A phenylalanine on a loop, flanked by a proline and an alanine, is the landmark of this site on a bacterial methylated-DNA--[protein]-cysteine S-methyltransferase. Beside it runs a helix bearing acidic side chains. The binder is an antibody Fv.

Target: MQKPYSERPITSFQKRVAEAVKKIPRGETRTYQDVAEMIGQPFACRAVGNALNKNRNPNVPCHRVIRSDGSLGGYGMGGAEQKRRRLKEEGVDI

Starting design: VH: QVQLQETGGGLVQPGGSMKISCVTSGFTFSGQRMSWVRQSPGKGLEWVAEIFGFLSFGTTYYAPSVKGRFTVSRDDSQNMVYLQMNNLRAEDTGIYYCAQINRGHPGMEYWGQGTTVTVSS VL: DIVLTQTPLTLPVSPGQRATISCRASQSVYYDDLELLNWYQQKPGQPPKLLVHAASNLDSGVPARFSGSGSGTDFTLTIHPVEPEDFATYYCQQQPSFPWTFGGGTKLEIK

A model of the two together, with the target as the first chain:
Amino acid sequence: MQKPYSERPITSFQKRVAEAVKKIPRGETRTYQDVAEMIGQPFACRAVGNALNKNRNPNVPCHRVIRSDGSLGGYGMGGAEQKRRRLKEEGVDI
Amino acid sequence: QVQLQETGGGLVQPGGSMKISCVTSGFTFSGQRMSWVRQSPGKGLEWVAEIFGFLSFGTTYYAPSVKGRFTVSRDDSQNMVYLQMNNLRAEDTGIYYCAQINRGHPGMEYWGQGTTVTVSS
Amino acid sequence: DIVLTQTPLTLPVSPGQRATISCRASQSVYYDDLELLNWYQQKPGQPPKLLVHAASNLDSGVPARFSGSGSGTDFTLTIHPVEPEDFATYYCQQQPSFPWTFGGGTKLEIK
Repeated sequence: MQKPYSERPITSFQKRVAEAVKKIPRGETRTYQDVAEMIGQPFACRAVGNALNKNRNPNVPCHRVIRSDGSLGGYGMGGAEQKRRRLKEEGVDI
Repeated sequence: QVQLQETGGGLVQPGGSMKISCVTSGFTFSGQRMSWVRQSPGKGLEWVAEIFGFLSFGTTYYAPSVKGRFTVSRDDSQNMVYLQMNNLRAEDTGIYYCAQINRGHPGMEYWGQGTTVTVSS
Repeated sequence: DIVLTQTPLTLPVSPGQRATISCRASQSVYYDDLELLNWYQQKPGQPPKLLVHAASNLDSGVPARFSGSGSGTDFTLTIHPVEPEDFATYYCQQQPSFPWTFGGGTKLEIK
């Protein structure tokens, strides 16, 4: 499939990302690379990040996905400060 | 001093089953993804299966040629990766390598010496 | 599936000369700011050895006479100058999507 243009099956890609992220337990985090591995595209970290930043479904715990260096990255539902709060409420030490 | 060693190969009849193993040492195995790659004179190098680490929930992927017949699994406590091969065909004949991909860059960084699987009547 | 076509199949060269090996992909291997094309060397009786990852990055310990280049669908491995220990078979491999595939190989032979 043509990549990495945003018109290719982003709905299918976004769905796979969302389903992978839903598996992350409360109180745990995963990196964008971990999620990319879950969906079979282990080098697609930026595409995973873009998909999560577009997410507006509150049942997808996008706040649990962080960068490999431990920094938060983006969060489409209130920015990094909201992401930090949600992680803190779950007991993640950030 | 990273070491990968495959075992369990041998001769098997078409339609038979075989399980091969890869023992690893010299690196932290848990969390690392592992591949099986096979090689034959007629088909060259062919990626067979991939298993990811526990942080990716041990997700597995298979080449179309083996999907439904082969199962890759791991035992992190023993530093082992396995490949269960069922309903074997002549085209499955080859040298089977386990290989490790460094999470820091693409490419299969470390390879074992291989174990030979021969599927013949 | 991304098909990788290597040319030439066999490349006779003399030590000291330049060897150029081509790999062409049926689809772009550019993904997420990386050219996900790797190169391996294999000598008889040995497993493949990683030389170049992500098109142009030499793996640790690989001599500087090896270089990789290219983008999208067209990639090149260059060896200059060729040394006696470089006579081997070279494979390209893609990693944007499963199944990960290899090229058919290029055998570098002494001329």

All structures and binding outcomes here are computed, not measured. Binder residues are marked HC (heavy chain) or LC (light chain) and numbered sequentially along each chain; unmarked residues are the target's. Each variant is built on and compared with the working design, the best so far.

## Variant 1

HC Arg103, in CDR-H3, contacts Gln33 and forms salt bridges with Asp34 and Glu37. HC Thr59 grazes Met38, and LC Leu34 grazes Phe43. Is binding gained or reduced with HC threonine 59 to arginine, HC arginine 103 to tyrosine and LC leucine 34 to phenylalanine?

Prediction: Reduced. No reliable pose emerges. Losing the positive charge that faces the acidic helix is a plausible cause, though the substitutions are not separated.

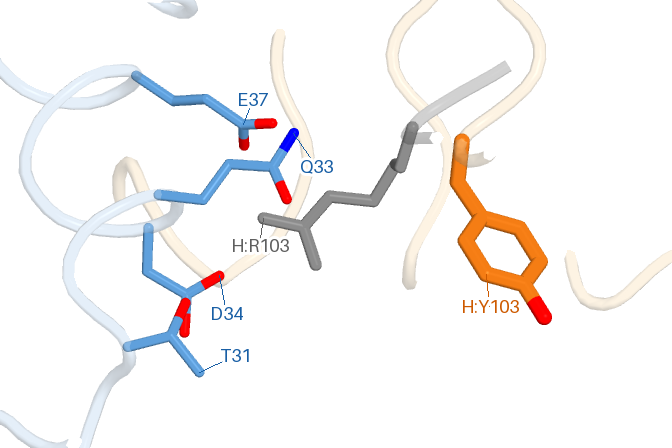
HC arginine 103 to tyrosine, laid onto the earlier pose near Gln33, Asp34 and Glu37, with the old side chain gray, the new one orange and target residues blue. These views use one predicted model apiece and draw its polar contacts as dashes; the text goes by what most predictions agree on, which may be fewer bonds.

## Variant 2

HC Phe54, in CDR-H2, has no lasting target contact, while LC Gln95, in CDR-L3, rests against Phe43. How do HC phenylalanine 54 to glutamate and LC glutamine 95 to proline affect affinity?

Prediction: Affinity increases greatly, and this becomes the working design. HC Glu54 also stays clear of the target, and LC Pro95 still meets Phe43. HC Tyr61 gains a hydrogen bond to the Ile39 backbone, while HC Arg103 loses its backbone bond to Gln33. These shifts do not explain so large a gain.

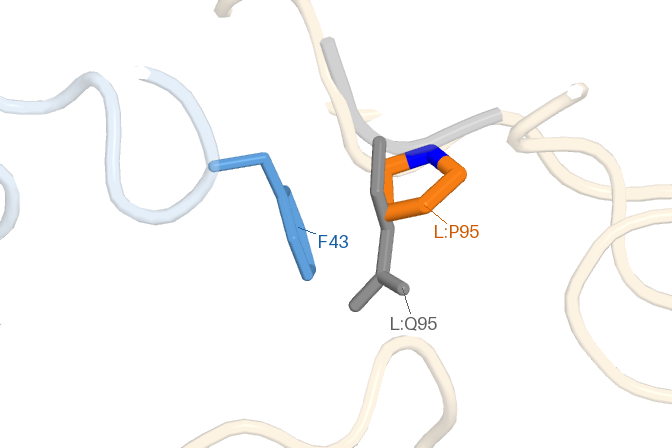
LC glutamine 95 to proline, with Phe43.

## Variant 3

HC Ser56 hydrogen-bonds to Glu37 and the Asp34 backbone, HC Arg103 pairs with both acids, and LC Leu36 touches Phe43. Is combining HC serine 56 to histidine, HC arginine 103 to leucine and LC leucine 36 to phenylalanine affinity-enhancing, affinity-reducing or neutral?

Prediction: Strongly affinity-reducing. The complex cannot be modelled with confidence. Replacing two partners of the acidic pair at once probably costs the helix its polar support.

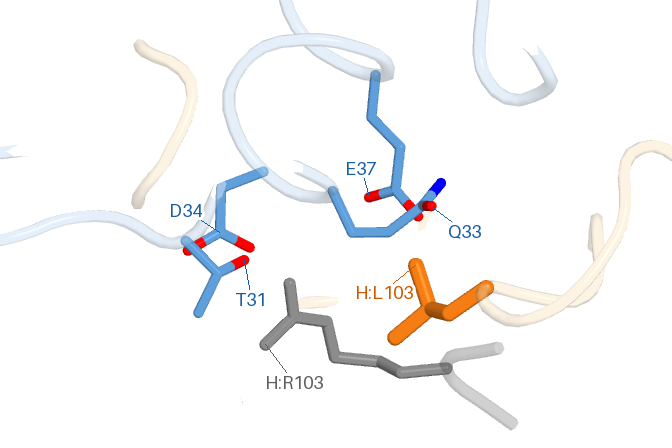
HC arginine 103 to leucine, with Gln33, Asp34 and Glu37.

## Variant 4

HC Leu55, in CDR-H2, lies against Arg30 and hydrogen-bonds to it through its own backbone. Is binding gained or reduced with HC leucine 55 to serine?

Prediction: Gained, and the substitution is kept. HC Ser55 preserves the backbone bond and adds a hydrogen bond to Asp34. A small hydroxyl likely suits this charged spot better than a hydrocarbon.

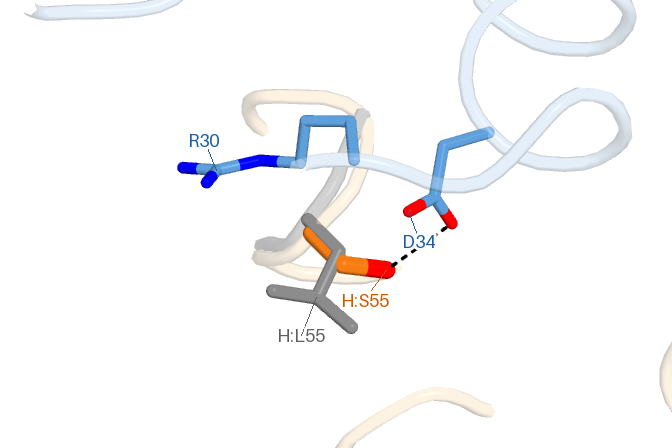
HC leucine 55 to serine, with Arg30 and Asp34.

## Variant 5

HC Arg33 touches Pro42, HC Pro106 in CDR-H3 touches Phe43, and LC Phe98 covers Gly40. What happens to affinity with HC arginine 33 to proline, HC proline 106 to tyrosine and LC phenylalanine 98 to tyrosine?

Prediction: Affinity increases, and all three carry forward. HC Tyr106 hydrogen-bonds to Gln33 and Glu37 and lies against Glu37, Pro42 and Phe43. HC Pro33 only brushes Glu37, LC Tyr98 stays on Gly40, and HC Phe52 and LC Trp100 leave Pro42. Bridging helix and loop with one side chain may drive the gain, though it is not tested alone.

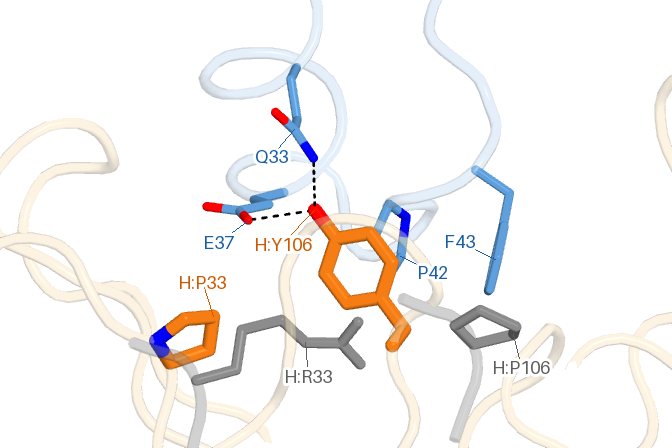
HC proline 106 to tyrosine and HC arginine 33 to proline, with Gln33, Glu37, Pro42 and Phe43.

## Variant 6

HC Phe52, in CDR-H2, leans on Glu37, and LC Pro96 skims Phe43. Do HC phenylalanine 52 to tyrosine and LC proline 96 to asparagine enhance affinity, reduce it or leave it alone?

Prediction: Affinity-enhancing, so both join the working design. HC Tyr52 stays against Glu37, LC Asn96 makes no steady contact, and LC Leu34 settles onto Phe43. Closer packing around that ring may help, but the cause is unclear.

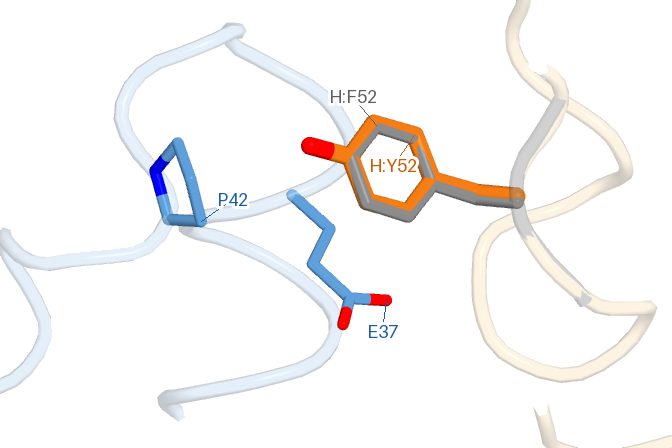
HC phenylalanine 52 to tyrosine, with Glu37 and Pro42.

## Variant 7

HC Ser56 bonds to Asp34 and Glu37, and nearby HC Thr59 rests on Met38. Is binding gained or reduced with HC serine 56 to isoleucine and HC threonine 59 to tyrosine?

Prediction: Greatly reduced. HC Ile56 presses on Asp34, Glu37 and Met38 without hydrogen bonds, HC Tyr59 reaches Lys23 and Met38, and HC Ser55 loses Asp34. The extra packing probably cannot repay covering carboxylates with hydrocarbon.

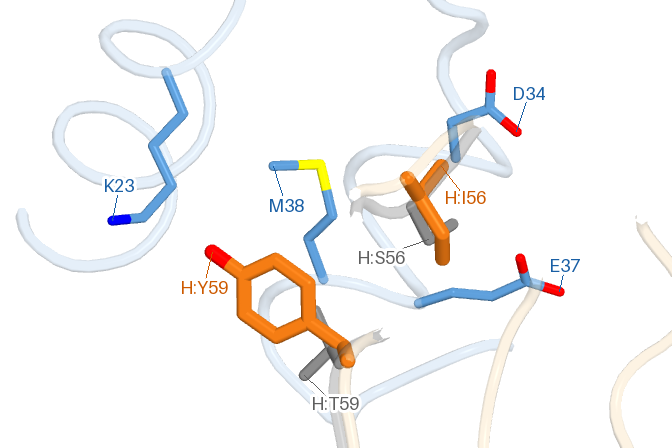
HC serine 56 to isoleucine and HC threonine 59 to tyrosine, with Lys23, Asp34, Glu37 and Met38.

## Variant 8

HC Ser55 bonds to Arg30 and Asp34, and HC Tyr106 bridges helix and loop. HC Phe57, in CDR-H2, nestles among Lys23, Ile24, Pro25, Arg30 and Met38. How does affinity respond to HC serine 55 to aspartate, HC phenylalanine 57 to valine and HC tyrosine 106 to glutamine?

Prediction: Affinity decreases sharply. No dependable pose is found. Two well-packed rings are gone and a negative charge likely faces Asp34; any of these could contribute.

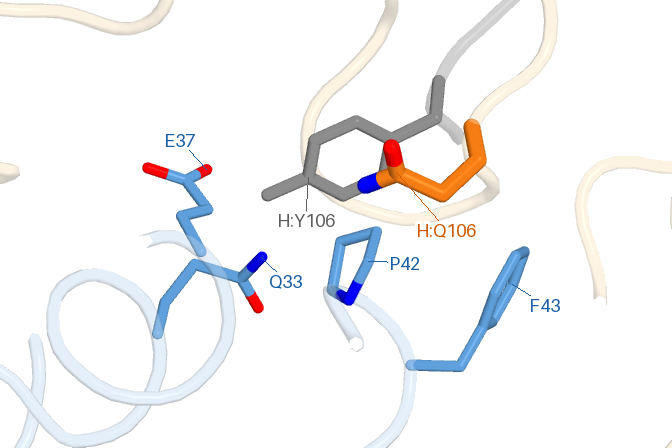
HC tyrosine 106 to glutamine, with Gln33, Glu37, Pro42 and Phe43.

## Variant 9

HC Ser55 bonds to Asp34, and HC Tyr106 to Gln33 and Glu37. How would you classify HC serine 55 to proline with HC tyrosine 106 to histidine?

Prediction: Affinity-reducing. HC Pro55 keeps only the backbone bond to Arg30, and HC His106 only the packing against Pro42 and Phe43. The lost bonds to the helix apparently outweigh a new salt bridge between HC Glu54 and Arg30.

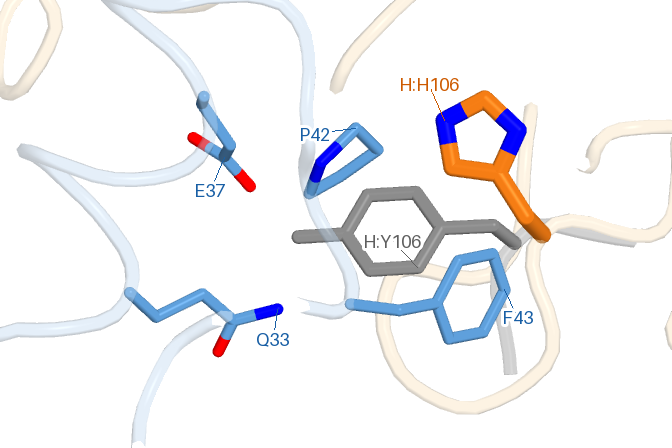
HC tyrosine 106 to histidine, with Gln33, Glu37, Pro42 and Phe43.

## Variant 10

HC Ser55 and HC Tyr106 both bond to the helix, while LC Leu36, in CDR-L1, meets Phe43. Is binding gained or reduced with HC serine 55 to asparagine, HC tyrosine 106 to tryptophan and LC leucine 36 to methionine?

Prediction: Greatly reduced. HC Asn55 holds Arg30 but misses Asp34, HC Trp106 touches only Pro42, and LC Met36 stays on Phe43. HC Phe57 slips off Ile24 and Pro25, suggesting that the wider fit is disturbed.

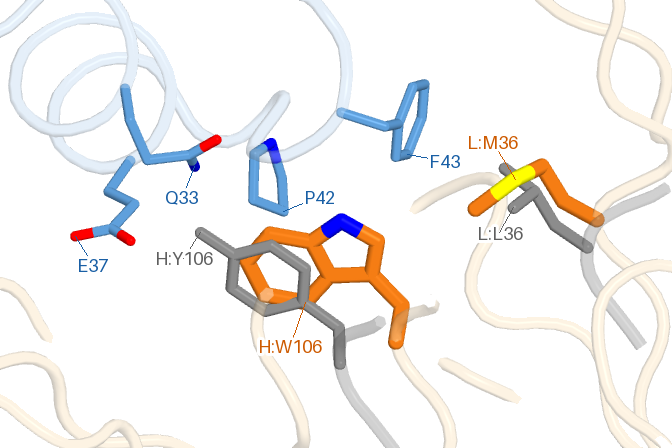
HC tyrosine 106 to tryptophan and LC leucine 36 to methionine, with Gln33, Glu37, Pro42 and Phe43.

## Variant 11

LC Tyr98, in CDR-L3, lies over Gly40. What does LC tyrosine 98 to lysine do to affinity?

Prediction: No discernible effect, so the working design stands. LC Lys98 hydrogen-bonds to the Gly40 backbone and LC Trp100 regains Pro42, while HC Tyr61 loses a bond to the Glu37 backbone. The ring seems dispensable here.

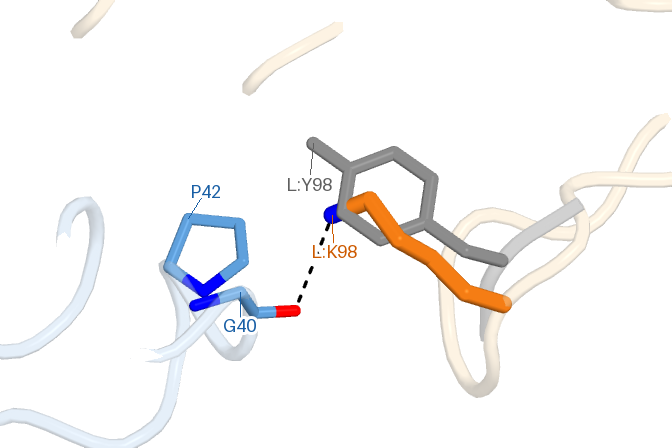
LC tyrosine 98 to lysine, with Gly40 and Pro42.

## Variant 12

HC Ser55 bonds to Asp34, HC Tyr106 bonds to Gln33 and Glu37, and LC Leu36 touches Phe43. Are HC serine 55 to arginine, HC tyrosine 106 to lysine and LC leucine 36 to valine together enhancing, reducing or neutral?

Prediction: Affinity-reducing. HC Arg55 and HC Lys106 form salt bridges with Asp34 and Glu37 respectively, and LC Val36 keeps Phe43. However, HC Arg55 sits close to the like-charged Arg30, and HC Phe57 loses Ile24, Pro25 and Arg30. Repulsion and lost packing may outweigh the new charge pairs.

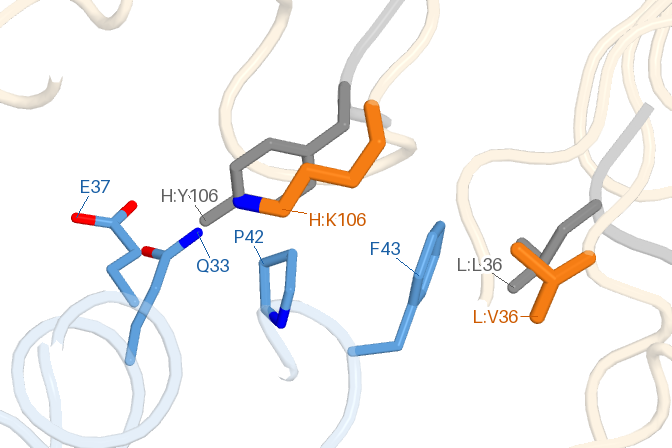
HC tyrosine 106 to lysine and LC leucine 36 to valine, with Gln33, Glu37, Pro42 and Phe43.

## Variant 13

HC Tyr52 rests on Glu37, HC Thr59 on Met38 and LC Leu36 on Phe43. Is binding gained or reduced with HC tyrosine 52 to serine, HC threonine 59 to tryptophan and LC leucine 36 to aspartate?

Prediction: Greatly reduced. The model offers no trustworthy pose. A missing ring, crowding at Met38 and a charge beside Phe43 are all possible causes.

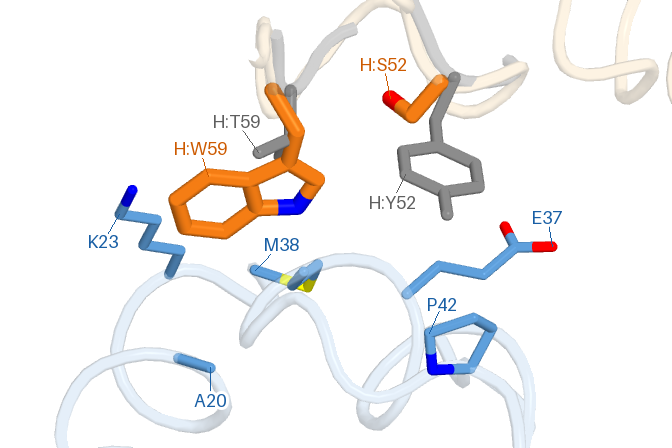
HC threonine 59 to tryptophan and HC tyrosine 52 to serine, laid onto the earlier pose near Lys23, Glu37, Met38 and Pro42.

## Variant 14

HC Phe57 occupies the patch formed by Lys23, Ile24, Pro25, Arg30 and Met38, and LC Leu36 borders Phe43. How do HC phenylalanine 57 to glutamate and LC leucine 36 to phenylalanine affect affinity?

Prediction: Affinity decreases steeply. HC Glu57 forms a salt bridge with Arg30 but packs only against Met38. LC Phe36 keeps Phe43, while LC Leu34 loses it. Despite its basic residues, the patch seems to prefer a broad nonpolar ring.

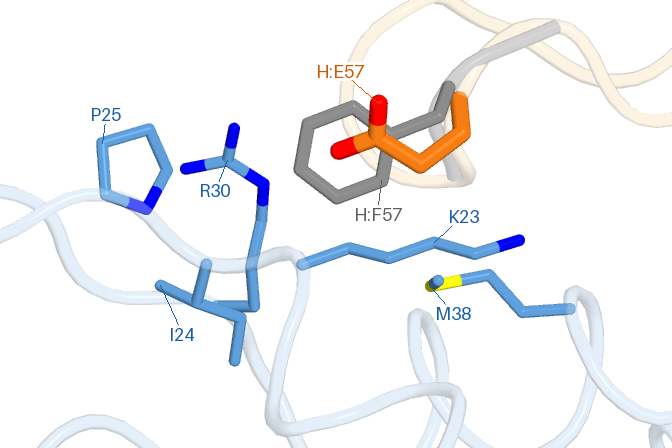
HC phenylalanine 57 to glutamate, with Lys23, Ile24, Pro25, Arg30 and Met38.

## Variant 15

HC Tyr52 lays its ring against Glu37. Is HC tyrosine 52 to aspartate enhancing, reducing or neutral?

Prediction: Strongly affinity-reducing. This substitution alone leaves the pose uncertain, probably because it both removes the ring and sets a carboxylate beside Glu37.

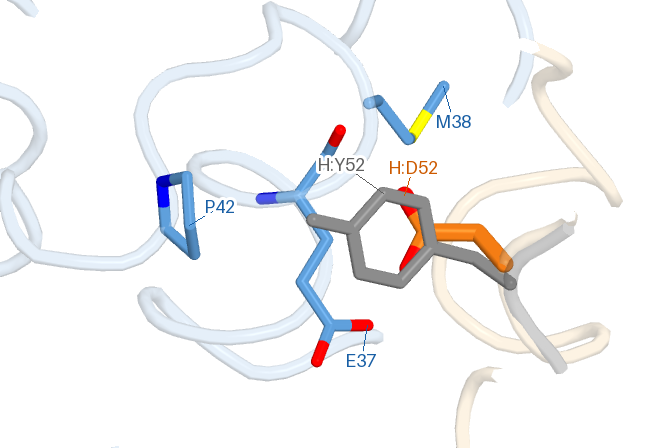
HC tyrosine 52 to aspartate, laid onto the earlier pose near Glu37, Met38 and Pro42.

## Variant 16

LC Pro95 touches Phe43, and LC Tyr98 touches Gly40. Is binding gained or reduced with LC proline 95 to threonine and LC tyrosine 98 to histidine?

Prediction: Neither; it is about the same, and the pair is not kept. Both new residues preserve the old contacts, which suggests some latitude in CDR-L3.

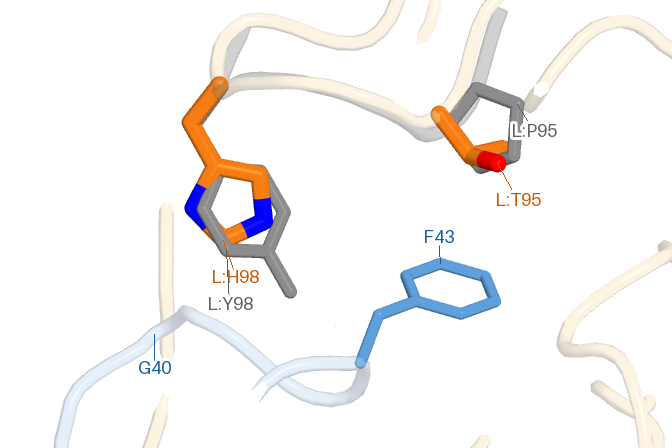
LC tyrosine 98 to histidine and LC proline 95 to threonine, with Gly40 and Phe43.

## Variant 17

HC Tyr106 bonds to Gln33 and Glu37 and shares Phe43 with LC Leu36. How does affinity respond to HC tyrosine 106 to tryptophan and LC leucine 36 to methionine?

Prediction: Affinity decreases greatly. HC Trp106 meets Pro42 and Phe43 but makes neither hydrogen bond, and HC Arg103 loses Gln33. Variant 10's loss therefore recurs without HC Asn55. Since LC Met36 keeps Phe43, the tryptophan is the likelier cause, though the two are not separated.

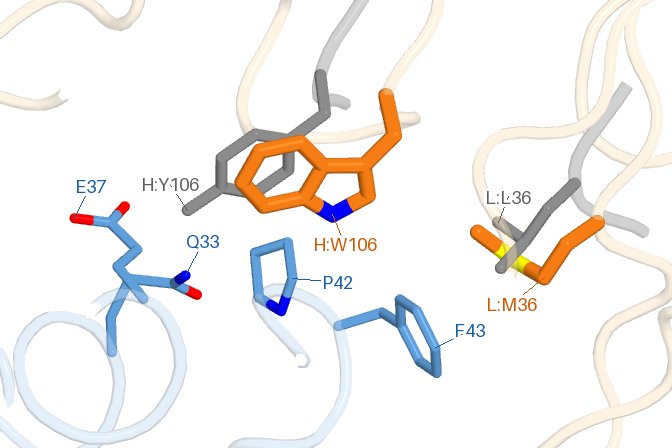
HC tyrosine 106 to tryptophan and LC leucine 36 to methionine, with Gln33, Glu37, Pro42 and Phe43.

## Variant 18

LC Tyr98 covers Gly40. How would you classify LC tyrosine 98 to serine?

Prediction: Neutral, and it is not adopted. LC Ser98 has no steady target contact, and HC Tyr61 trades its backbone partner Glu37 for Ile39. Covering Gly40 from this position apparently adds little.

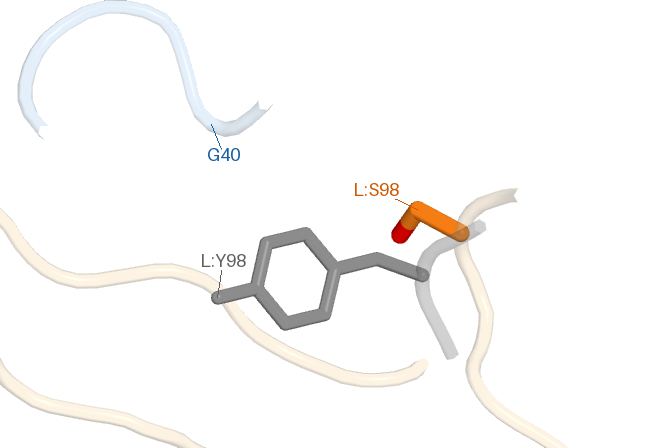
LC tyrosine 98 to serine, with Gly40.

## What the predictions favor

The best design overall is variant 6, which includes the substitutions of variants 2, 4 and 5. It is predicted to bind far better than the start, with a confidently modelled interface.

Final design: VH: QVQLQETGGGLVQPGGSMKISCVTSGFTFSGQPMSWVRQSPGKGLEWVAEIYGESSFGTTYYAPSVKGRFTVSRDDSQNMVYLQMNNLRAEDTGIYYCAQINRGHYGMEYWGQGTTVTVSS VL: DIVLTQTPLTLPVSPGQRATISCRASQSVYYDDLELLNWYQQKPGQPPKLLVHAASNLDSGVPARFSGSGSGTDFTLTIHPVEPEDFATYYCQQPNSYPWTFGGGTKLEIK

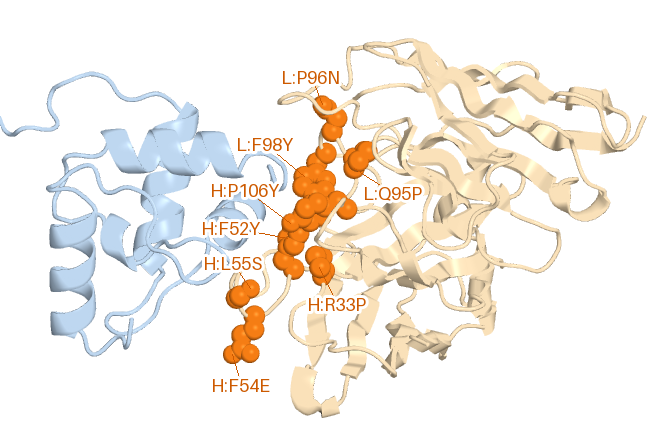
The final complex, with the target pale blue, the binder pale orange and side chains that differ from the start as orange spheres.

At the acidic helix, the predictions favor small hydroxyls at HC 55 and 56, arginine at HC 103 to pair with Asp34 and Glu37, and a ring at HC 52 against Glu37. Tyrosine at HC 106 links this helix to Pro42 and Phe43. Phenylalanine at HC 57 covers the patch around Pro25 and Met38, with a compact threonine at HC 59, while HC Tyr61 bonds to the target backbone.

On the light chain, LC Tyr31, LC Leu34, LC Leu36 and LC Pro95 surround Phe43, and LC Asp32 pairs with Arg46. LC 95 appears to accept threonine, and LC 98 tolerates varied side chains.

The predictions disfavor an acid at HC 52 and, on the evidence of combined substitutions, bulk at HC 56 or 59, loss of the HC 103 charge or the HC 106 hydroxyl, and salt bridges gained at the expense of aromatic packing.